# Minibinder edits at a helical site on a Bacillota tail fiber protein

A methionine, set beside a tyrosine in a short helical stretch, marked the binding site on the target, a tail fiber protein from Bacillota. A proline and other nonpolar residues lay nearby, with acidic loops around them. Binding was never measured, and all structures and outcomes below are computational predictions.

Target sequence: MQNVGEIKLFAYDDVPCGYLECRGQKLEIVKYPKLYMMIGSKYGDCDERHFYLPNLSAEVPTGMRYCIAYMGEVPRINDEGEEK

Starting 93-residue minibinder: PSLKEEALKILMAILKEYEELKKKSKKKKSKEEELKLELIEIIKEAMKYGIDSPRQKRLIRAIVRYIVPDIDDEMVEAFIEVLKDMQEKARKQ

This is the structural model for those sequences.
């Protein structure tokens, strides 16, 4: 079971279902809202409708790729429930 | 008529659509309808914990613009303020 925003290293030729390769691509917030909730505009400022993935292609071992999960559970890593 | 009154009408329209989408079986919903339902659920979840961060506000603005394509920037901000007011009233009661 994957958590949204989790990055894994794969040796597959193709990107697994529910993952996107981390190549710095621009995504629409409404198409990947859980992912945006987790990573925000951390990897590049954009307009009000888009955000970026990290670009990890320069750090990948030969024949492998880093991929980020956009489907799955949204983890509660730091619950700010006392905020307010 | 204030911007807040108009923003409240937009909120009511979104809630009506949400209830209509919930009534449809999963088999009958298009992929866009499923996305819209999920996006409204995200707004509802954010309301439970607060919408003070710039990230949460941008997320909600993007969702509202998707759901209400003709909404202008001024009305989007009024919509955010309505949500904040509702959250504040709920906390005080």
């Amino acid at each position: 079971m994957q958590n949204v925003g989790e990055i894994k290293l794969f040796a597959y030729d193709d990107v697994p279902c529910g993952y996107l390769e981390c190549r710095g691509q621009k995504l629409e917030i409404v198409k990947y809202p859980k992912l945006y909730m987790m990573i925000g505009s951390k990897y590049g400022d954009c307009d009000e409708r888009h955000f970026y993935l990290p670009n990890l292609s320069a750090e990948v071992p030969t024949g492998m790729r880093y991929c980020i999960a956009y489907m799955g559970e949204v983890p509660r890593i730091n619950d700010e429930g006392e905020e307010k | 008529p204030s911007l807040k009154e108009e923003a409240l009408k937009i909120l009511m329209a979104i809630l009506k659509e949400y209830e209509e989408l919930k009534k449809k079986s999963k088999k009958k919903k298009s992929k866009e309808e499923e996305l819209k339902l999920e996006l409204i659920e995200i707004i509802k979840e954010a309301m439970k914990y607060g919408i003070d961060s710039p990230r949460q506000k941008r997320l909600i603005r993007a969702i509202v613009r998707y759901i209400v394509p003709d909404i202008d920037d001024e009305m989007v901000e009024a919509f955010i303020e309505v949500l904040k007011d509702m959250q504040e009233k709920a906390r005080k009661q």

The binder met the site mainly through helices 2 and 3. Each variant was built on the current lead, initially the starting design, and compared with it.

## Arg58→Met and Arg91→Trp

Binder Arg58, in helix 3, lay against target Ile29, Tyr36 and Glu48, hydrogen-bonded to Ser41 and formed salt bridges with Asp45 and Glu48. Arg91, in helix 4, had no lasting contact. The pair was predicted to be a neutral change. Met58 kept only the packing on Tyr36 and Glu48, and Trp91 stayed free, suggesting that the arginine's polar bonds were dispensable.

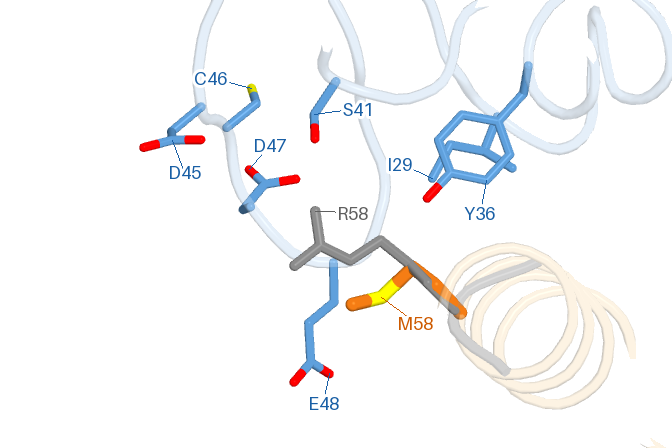
Arg58→Met near target Tyr36 and Glu48, with the old side chain gray, the new one orange and target residues blue. Each close-up shows one of several predicted models, with close polar atoms joined by dashes; the text counts only contacts that most of the models share.

## Glu38→Asn and Arg65→Lys

Binder Glu38, in helix 2, had no stable contact, while Arg65, in helix 3, paired with target Glu48. Predicted binding was judged equivalent. Asn38 grazed target Pro33 and Lys65 lost the salt bridge, which evidently contributed little.

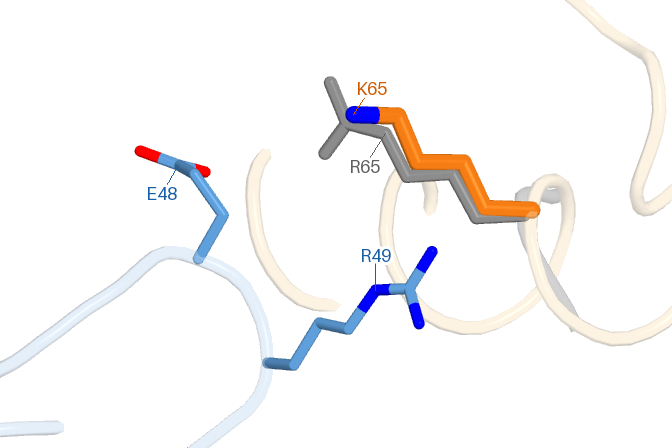
Arg65→Lys near target Glu48 and Arg49.

## Arg61→Lys and Ala62→Pro

In binder helix 3, Arg61 paired with target Glu48 and Ala62 rested on Ile29. This variant would be expected to bind more weakly. Lys61 lost the salt bridge, Pro62 touched Ile29 and Tyr36, and the binder shifted, costing its Arg55 several contacts. Proline lacks a backbone NH and may have distorted the helix, although its effect was not isolated.

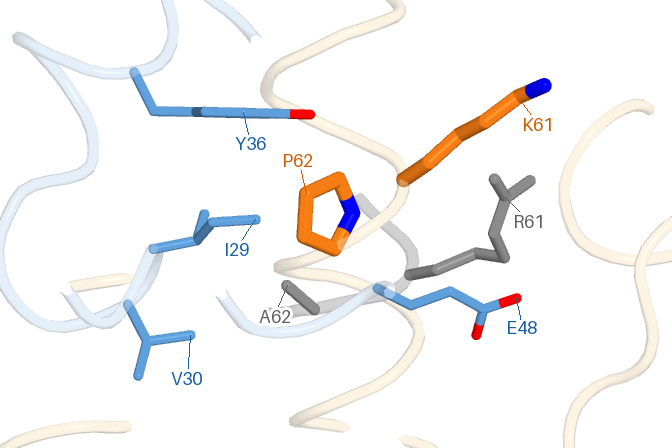
Ala62→Pro and Arg61→Lys near target Ile29, Tyr36 and Glu48.

## Leu39→Met and Arg58→Lys

Binder Leu39, in helix 2, covered target Val30 and Pro33, and Arg58 reached from Ile29 to Glu48. Modelled binding was, tentatively, unchanged. Met39 preserved the nonpolar contacts. Lys58 kept its packing and traded the arginine's polar bonds for hydrogen bonds to the target backbone at Asp47 and His50. Both replacements apparently filled much the same space.

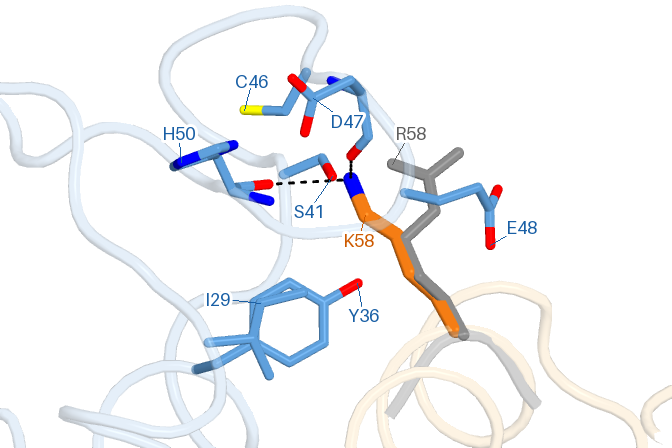
Arg58→Lys near target Tyr36, Asp47 and His50.

## Leu35→Gln and Ser53→Arg

Binder Leu35, in helix 2, only brushed target Val30, and Ser53, in the loop before helix 3, held no contact. These edits were predicted to improve binding, and the variant became the current lead. Gln35 still brushed Val30, while Arg53 hydrogen-bonded to the backbone of target Asp79 and lay against Glu83. Binder Glu45 and Tyr49 also gained contact with target Met37. A long cationic side chain plausibly suited the acidic loop, but neither edit was tested alone.

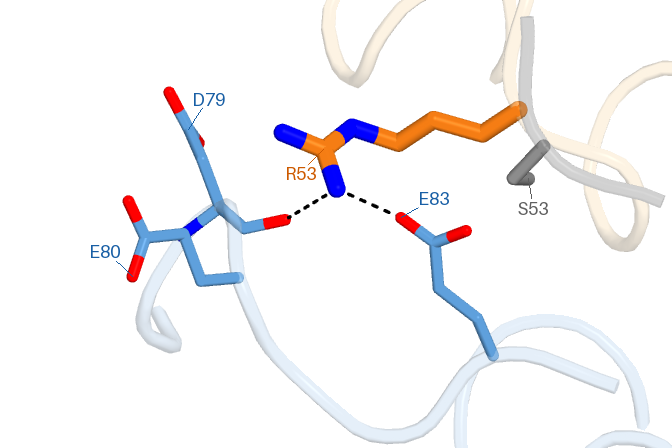
Ser53→Arg near target Asp79, Glu80 and Glu83.

## Arg58→Tyr and Met86→Lys

Binder Arg58 still bridged target Asp45 and Glu48, whereas Met86, in helix 4, had no lasting contact. The pair probably made a much worse binder, by prediction. Tyr58 touched only Tyr36 and Glu48, Lys86 touched nothing, and binder Arg61 lost its salt bridge. Met58 had shed the same contacts harmlessly, so these losses did not explain the drop.

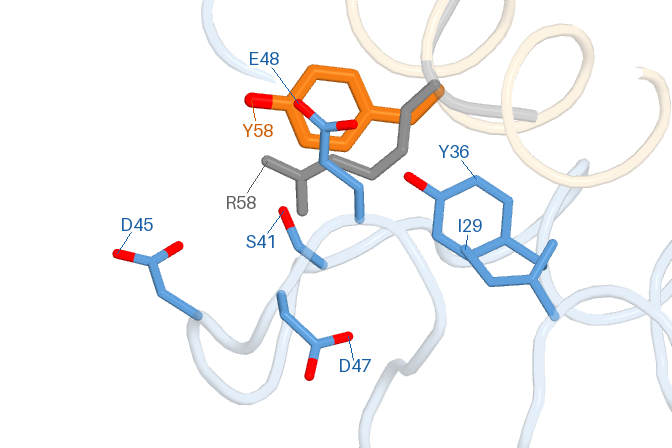
Arg58→Tyr near target Ile29, Tyr36 and Glu48.

## Glu38→Gln and Arg55→Met

Binder Glu38 grazed target Lys34. Arg55, in helix 3, lay against target Tyr36, Met37 and Gly40 and hydrogen-bonded to the backbone of Met37, Met38 and Glu82. Computed binding was judged worse. Gln38 made no contact, and Met55 kept the packing without the hydrogen bonds. Carbonyls exposed at the end of a helix are good acceptors for arginine, and methionine's inability to donate to them was the likely cost.

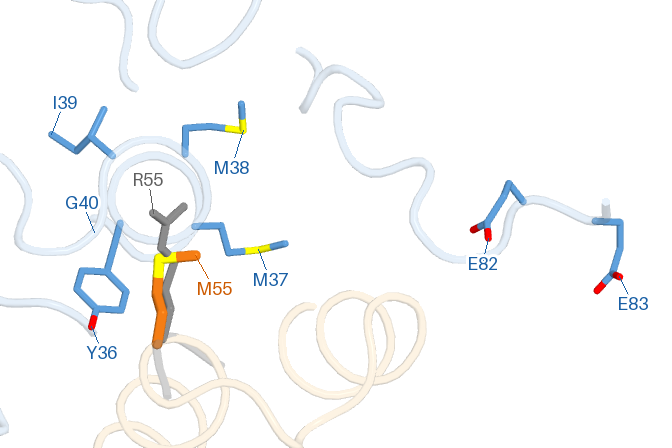
Arg55→Met near target Met37, Met38 and Glu82.

## Leu39→Val and Arg55→Ile

Binder Leu39 sat on target Val30 and Pro33, and Arg55 bonded to the target backbone. Weaker binding would be expected of this variant. The shorter Val39 scarcely reached Val30, and Ile55 packed without hydrogen bonding. Either loss could have been responsible.

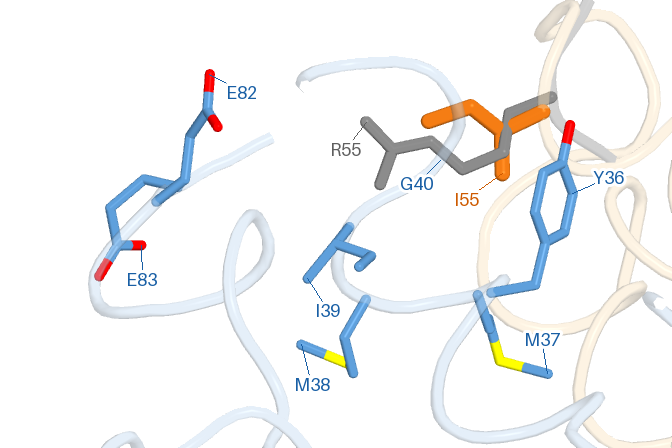
Arg55→Ile near target Tyr36, Met37 and Gly40.

## Arg55→Ala and Leu59→Phe

Binder Leu59, one helical turn from the backbone-bonding Arg55, nestled against target Pro33, Tyr36 and Met37. Predicted binding was, tentatively, much reduced. No reliable placement of the binder emerged. Alanine removed the hydrogen-bonding side chain, and phenylalanine may have crowded the center of the interface.

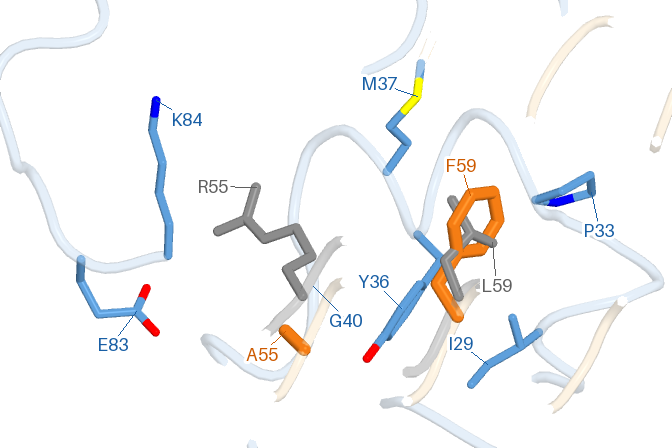
Arg55→Ala and Leu59→Phe with target Pro33, Tyr36, Met37 and Gly40.

## Glu45→Met and Leu59→Trp

Binder Glu45, in helix 2, touched target Met37, as did Leu59. These edits were predicted to compromise binding severely. The binding mode was again uncertain. Tryptophan was plausibly too large for the leucine's place, though Met45 may have contributed.

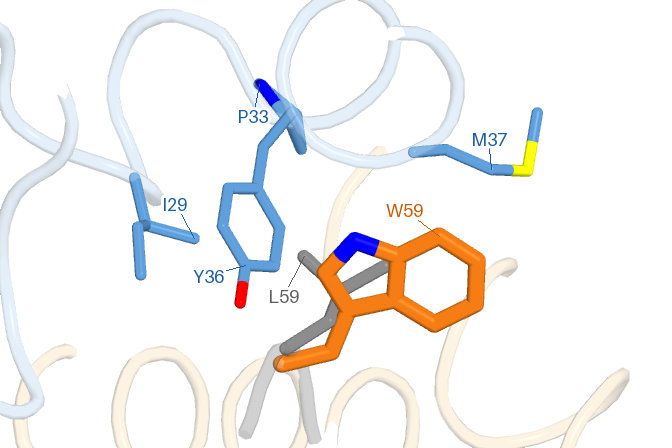
Leu59→Trp with target Pro33, Tyr36 and Met37.

## Ile42→Val and Tyr49→Asn

In binder helix 2, Ile42 covered target Pro33 and Met37, and Tyr49 leaned on Met37. The prediction was a probably worse binder. Val42 reached only Pro33, and Asn49 skimmed target Met37 and Val74. The smaller side chains presumably left the methionine less buried.

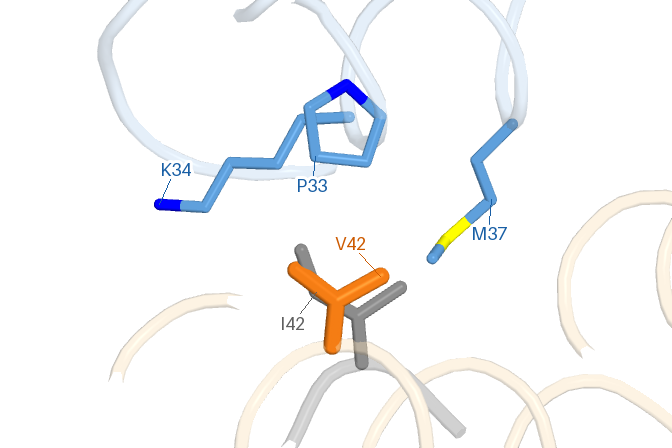
Ile42→Val near target Pro33, Lys34 and Met37.

## Ile42→Trp, Arg53→Lys and Arg55→Val

Binder Ile42 lay on target Pro33 and Met37, while Arg53 and Arg55 both bonded to the target backbone. Modelled binding was judged far worse. Trp42 touched Pro33 and Lys34, Lys53 formed a salt bridge with Asp79, and Val55 only packed. Binder positions 42, 45 and 49 all lost Met37. The missing hydrogen bonds at 55 fitted the earlier declines, but the three effects could not be separated.

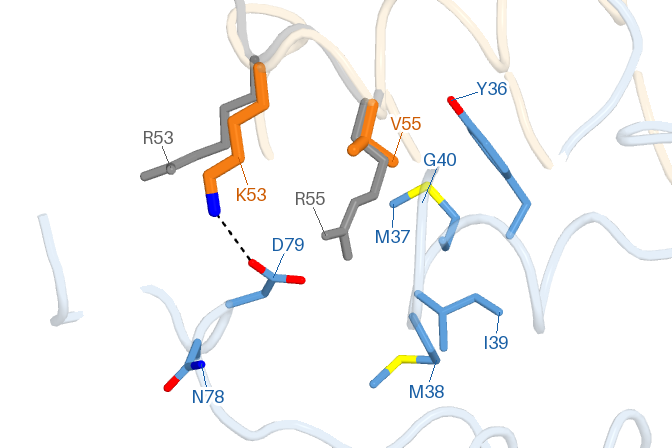
Arg55→Val and Arg53→Lys near target Met37, Gly40 and Asp79.

## Ile42→Trp, Arg58→Tyr and Met86→Lys

Binder Ile42 touched target Pro33 and Met37, Arg58 paired with Asp45 and Glu48, and Met86 was free. This variant would be expected to bind more tightly, and it became the current lead. Trp42 spanned target Pro33, Lys34 and Met37, although binder Glu45 and Tyr49 lost Met37. Tyr58 lay against target Tyr36 and Lys84, and Lys86 made no contact.

Tyr58 and Lys86 had fared far worse on the same lead without Trp42, so the tryptophan made the difference in this combination. Its broad ring probably covered the nonpolar patch more fully, a benefit that was not evident alongside Lys53 and Val55.

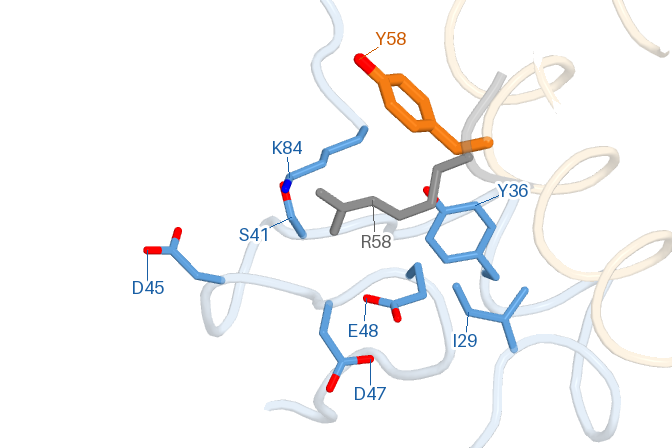
Arg58→Tyr near target Tyr36, Glu48 and Lys84.

## Arg55→His, Arg65→Lys and Tyr66→Phe

Binder Arg55 now bonded to the backbone of target Met37, Met38 and Glu83 and formed a salt bridge with Glu82. Further along helix 3, Arg65 touched target Glu48 and Tyr66 touched Val30. Computed binding was, tentatively, greatly reduced. The binder shifted, bringing its Asp73 near the like-charged Glu48. Lys65 paired with Glu48 and Phe66 kept Val30, but His55 merely touched Met37 and Gly40. Histidine, shorter and mostly uncharged, was the likeliest cause.

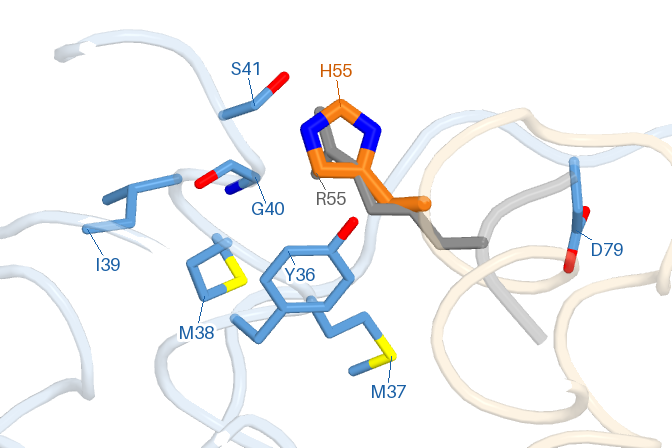
Arg55→His near target Met37, Met38 and Gly40.

## Glu38→Gln and Leu59→Val

Binder Glu38 grazed target Pro33, and Leu59 sat against Pro33, Tyr36 and Met37. These edits were predicted to leave binding essentially untouched. Gln38 made no contact. Val59 gave up Pro33 but held the other two, and binder Gln56 gained Met37. A smaller aliphatic residue therefore seemed acceptable here.

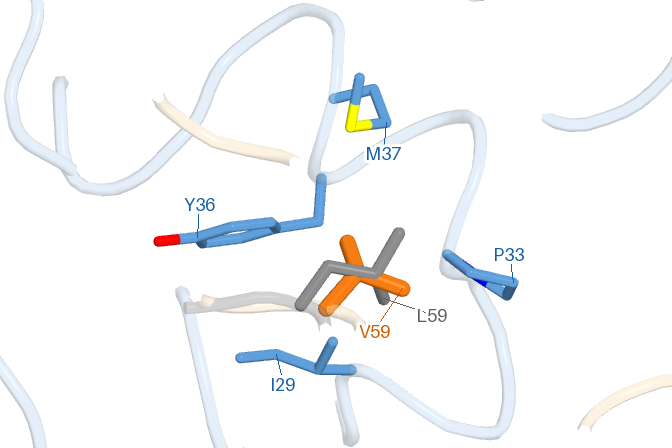
Leu59→Val near target Pro33, Tyr36 and Met37.

## Arg53→Glu and Leu59→Lys

Binder Arg53 paired with target Asp79 and Glu82 and also contacted Met37, while Leu59 occupied the nonpolar center. The result was, by prediction, probably a far worse binder. No dependable complex was obtained. Glu53 would have faced like charges and Lys59 would have buried a charge, and either might have sufficed.

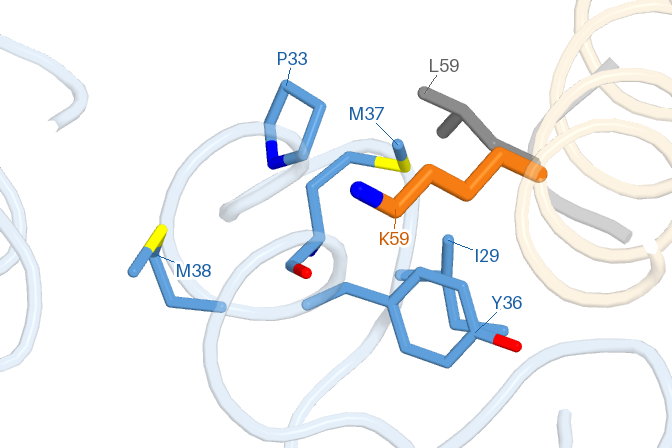
Leu59→Lys, with the variant overlaid on the earlier design's pose, near target Pro33, Tyr36 and Met37.

## Ile51→Val and Gln87→His

Neither binder Ile51, in the loop before helix 3, nor Gln87, in helix 4, held any contact with the target. Predicted binding was judged better, and the variant became the current lead. The new residues also stayed clear of the target. However, binder Arg55 gained a backbone hydrogen bond to target Glu82, and Tyr58 reached Ile29 and bonded to the Asp47 backbone. The effect was presumably indirect, and its cause was unclear.

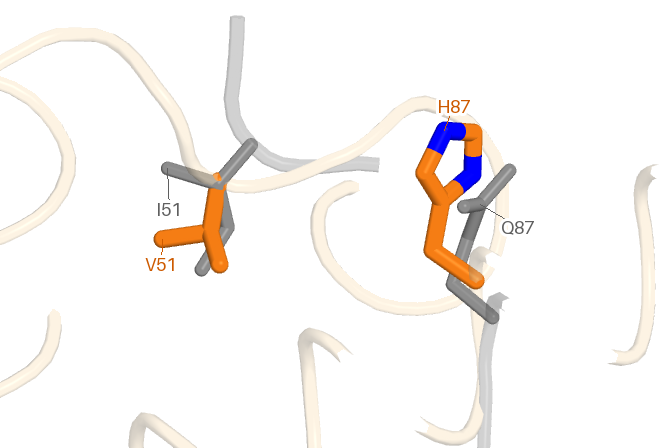
Ile51→Val and Gln87→His, with no target residue close enough to be drawn.

## Arg53→Thr, Tyr58→Val and Arg65→Lys

Binder Arg53 paired with target Asp79 and Glu82, Tyr58 contacted Ile29, Tyr36, Asp47, Glu48 and Lys84, and Arg65 paired with Glu48. This variant would be expected to bind more weakly. Lys65 kept its salt bridge, but Thr53 lost contact, Val58 held only Tyr36, and binder Arg55 lost target Glu83 and Lys84. The shorter residues probably could not reach the flanking loops.

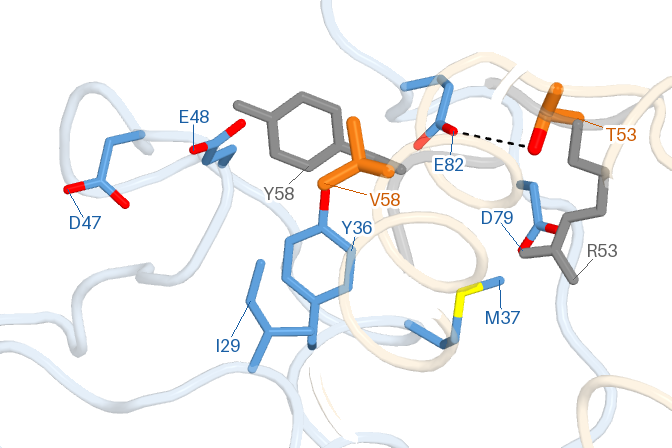
Tyr58→Val and Arg53→Thr near target Tyr36, Asp47, Asp79 and Glu82.

## The final design

The best design carried Leu35→Gln, Ile42→Trp, Ile51→Val, Ser53→Arg, Arg58→Tyr, Met86→Lys and Gln87→His. It was predicted to bind far better than the starting design, with a confidently modelled interface.

Final sequence: PSLKEEALKILMAILKEYEELKKKSKKKKSKEEEQKLELIEWIKEAMKYGVDRPRQKYLIRAIVRYIVPDIDDEMVEAFIEVLKDKHEKARKQ

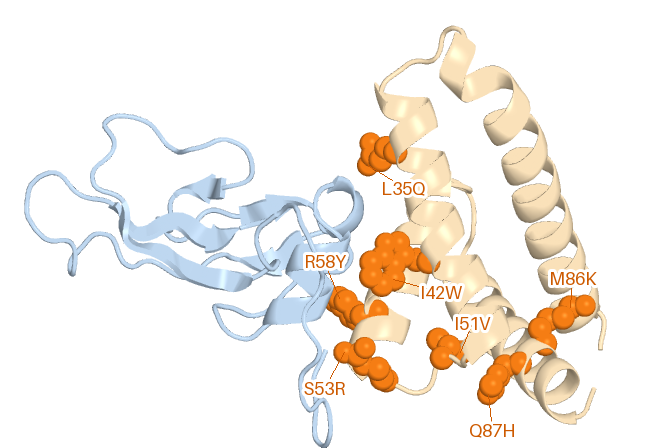
The final complex, with the target pale blue, the binder pale orange and side chains that differ from the start as orange spheres.

## What the predictions favored

The predictions favored arginine at binder position 55, bonding to the target backbone at Met37 and Met38 and to the loop around Glu82. Every variant that replaced it fared worse, though each carried other edits. A second arginine at 53 suited target Asp79 and Glu82.

The target's nonpolar patch of Val30, Pro33, Tyr36 and Met37 was best served by leucine or valine at binder position 59, leucine or methionine at 39, and tryptophan at 42 in company with Arg55 and Tyr58. Position 58 accepted long side chains against target Tyr36, with tyrosine succeeding only alongside Trp42. The salt bridges from 61 and 65 to target Glu48 appeared secondary.

Judging from combined edits, the features to avoid were aromatic or charged residues at 59, an acid at 53, proline at 62 and shortened side chains at 39, 42, 53 and 58.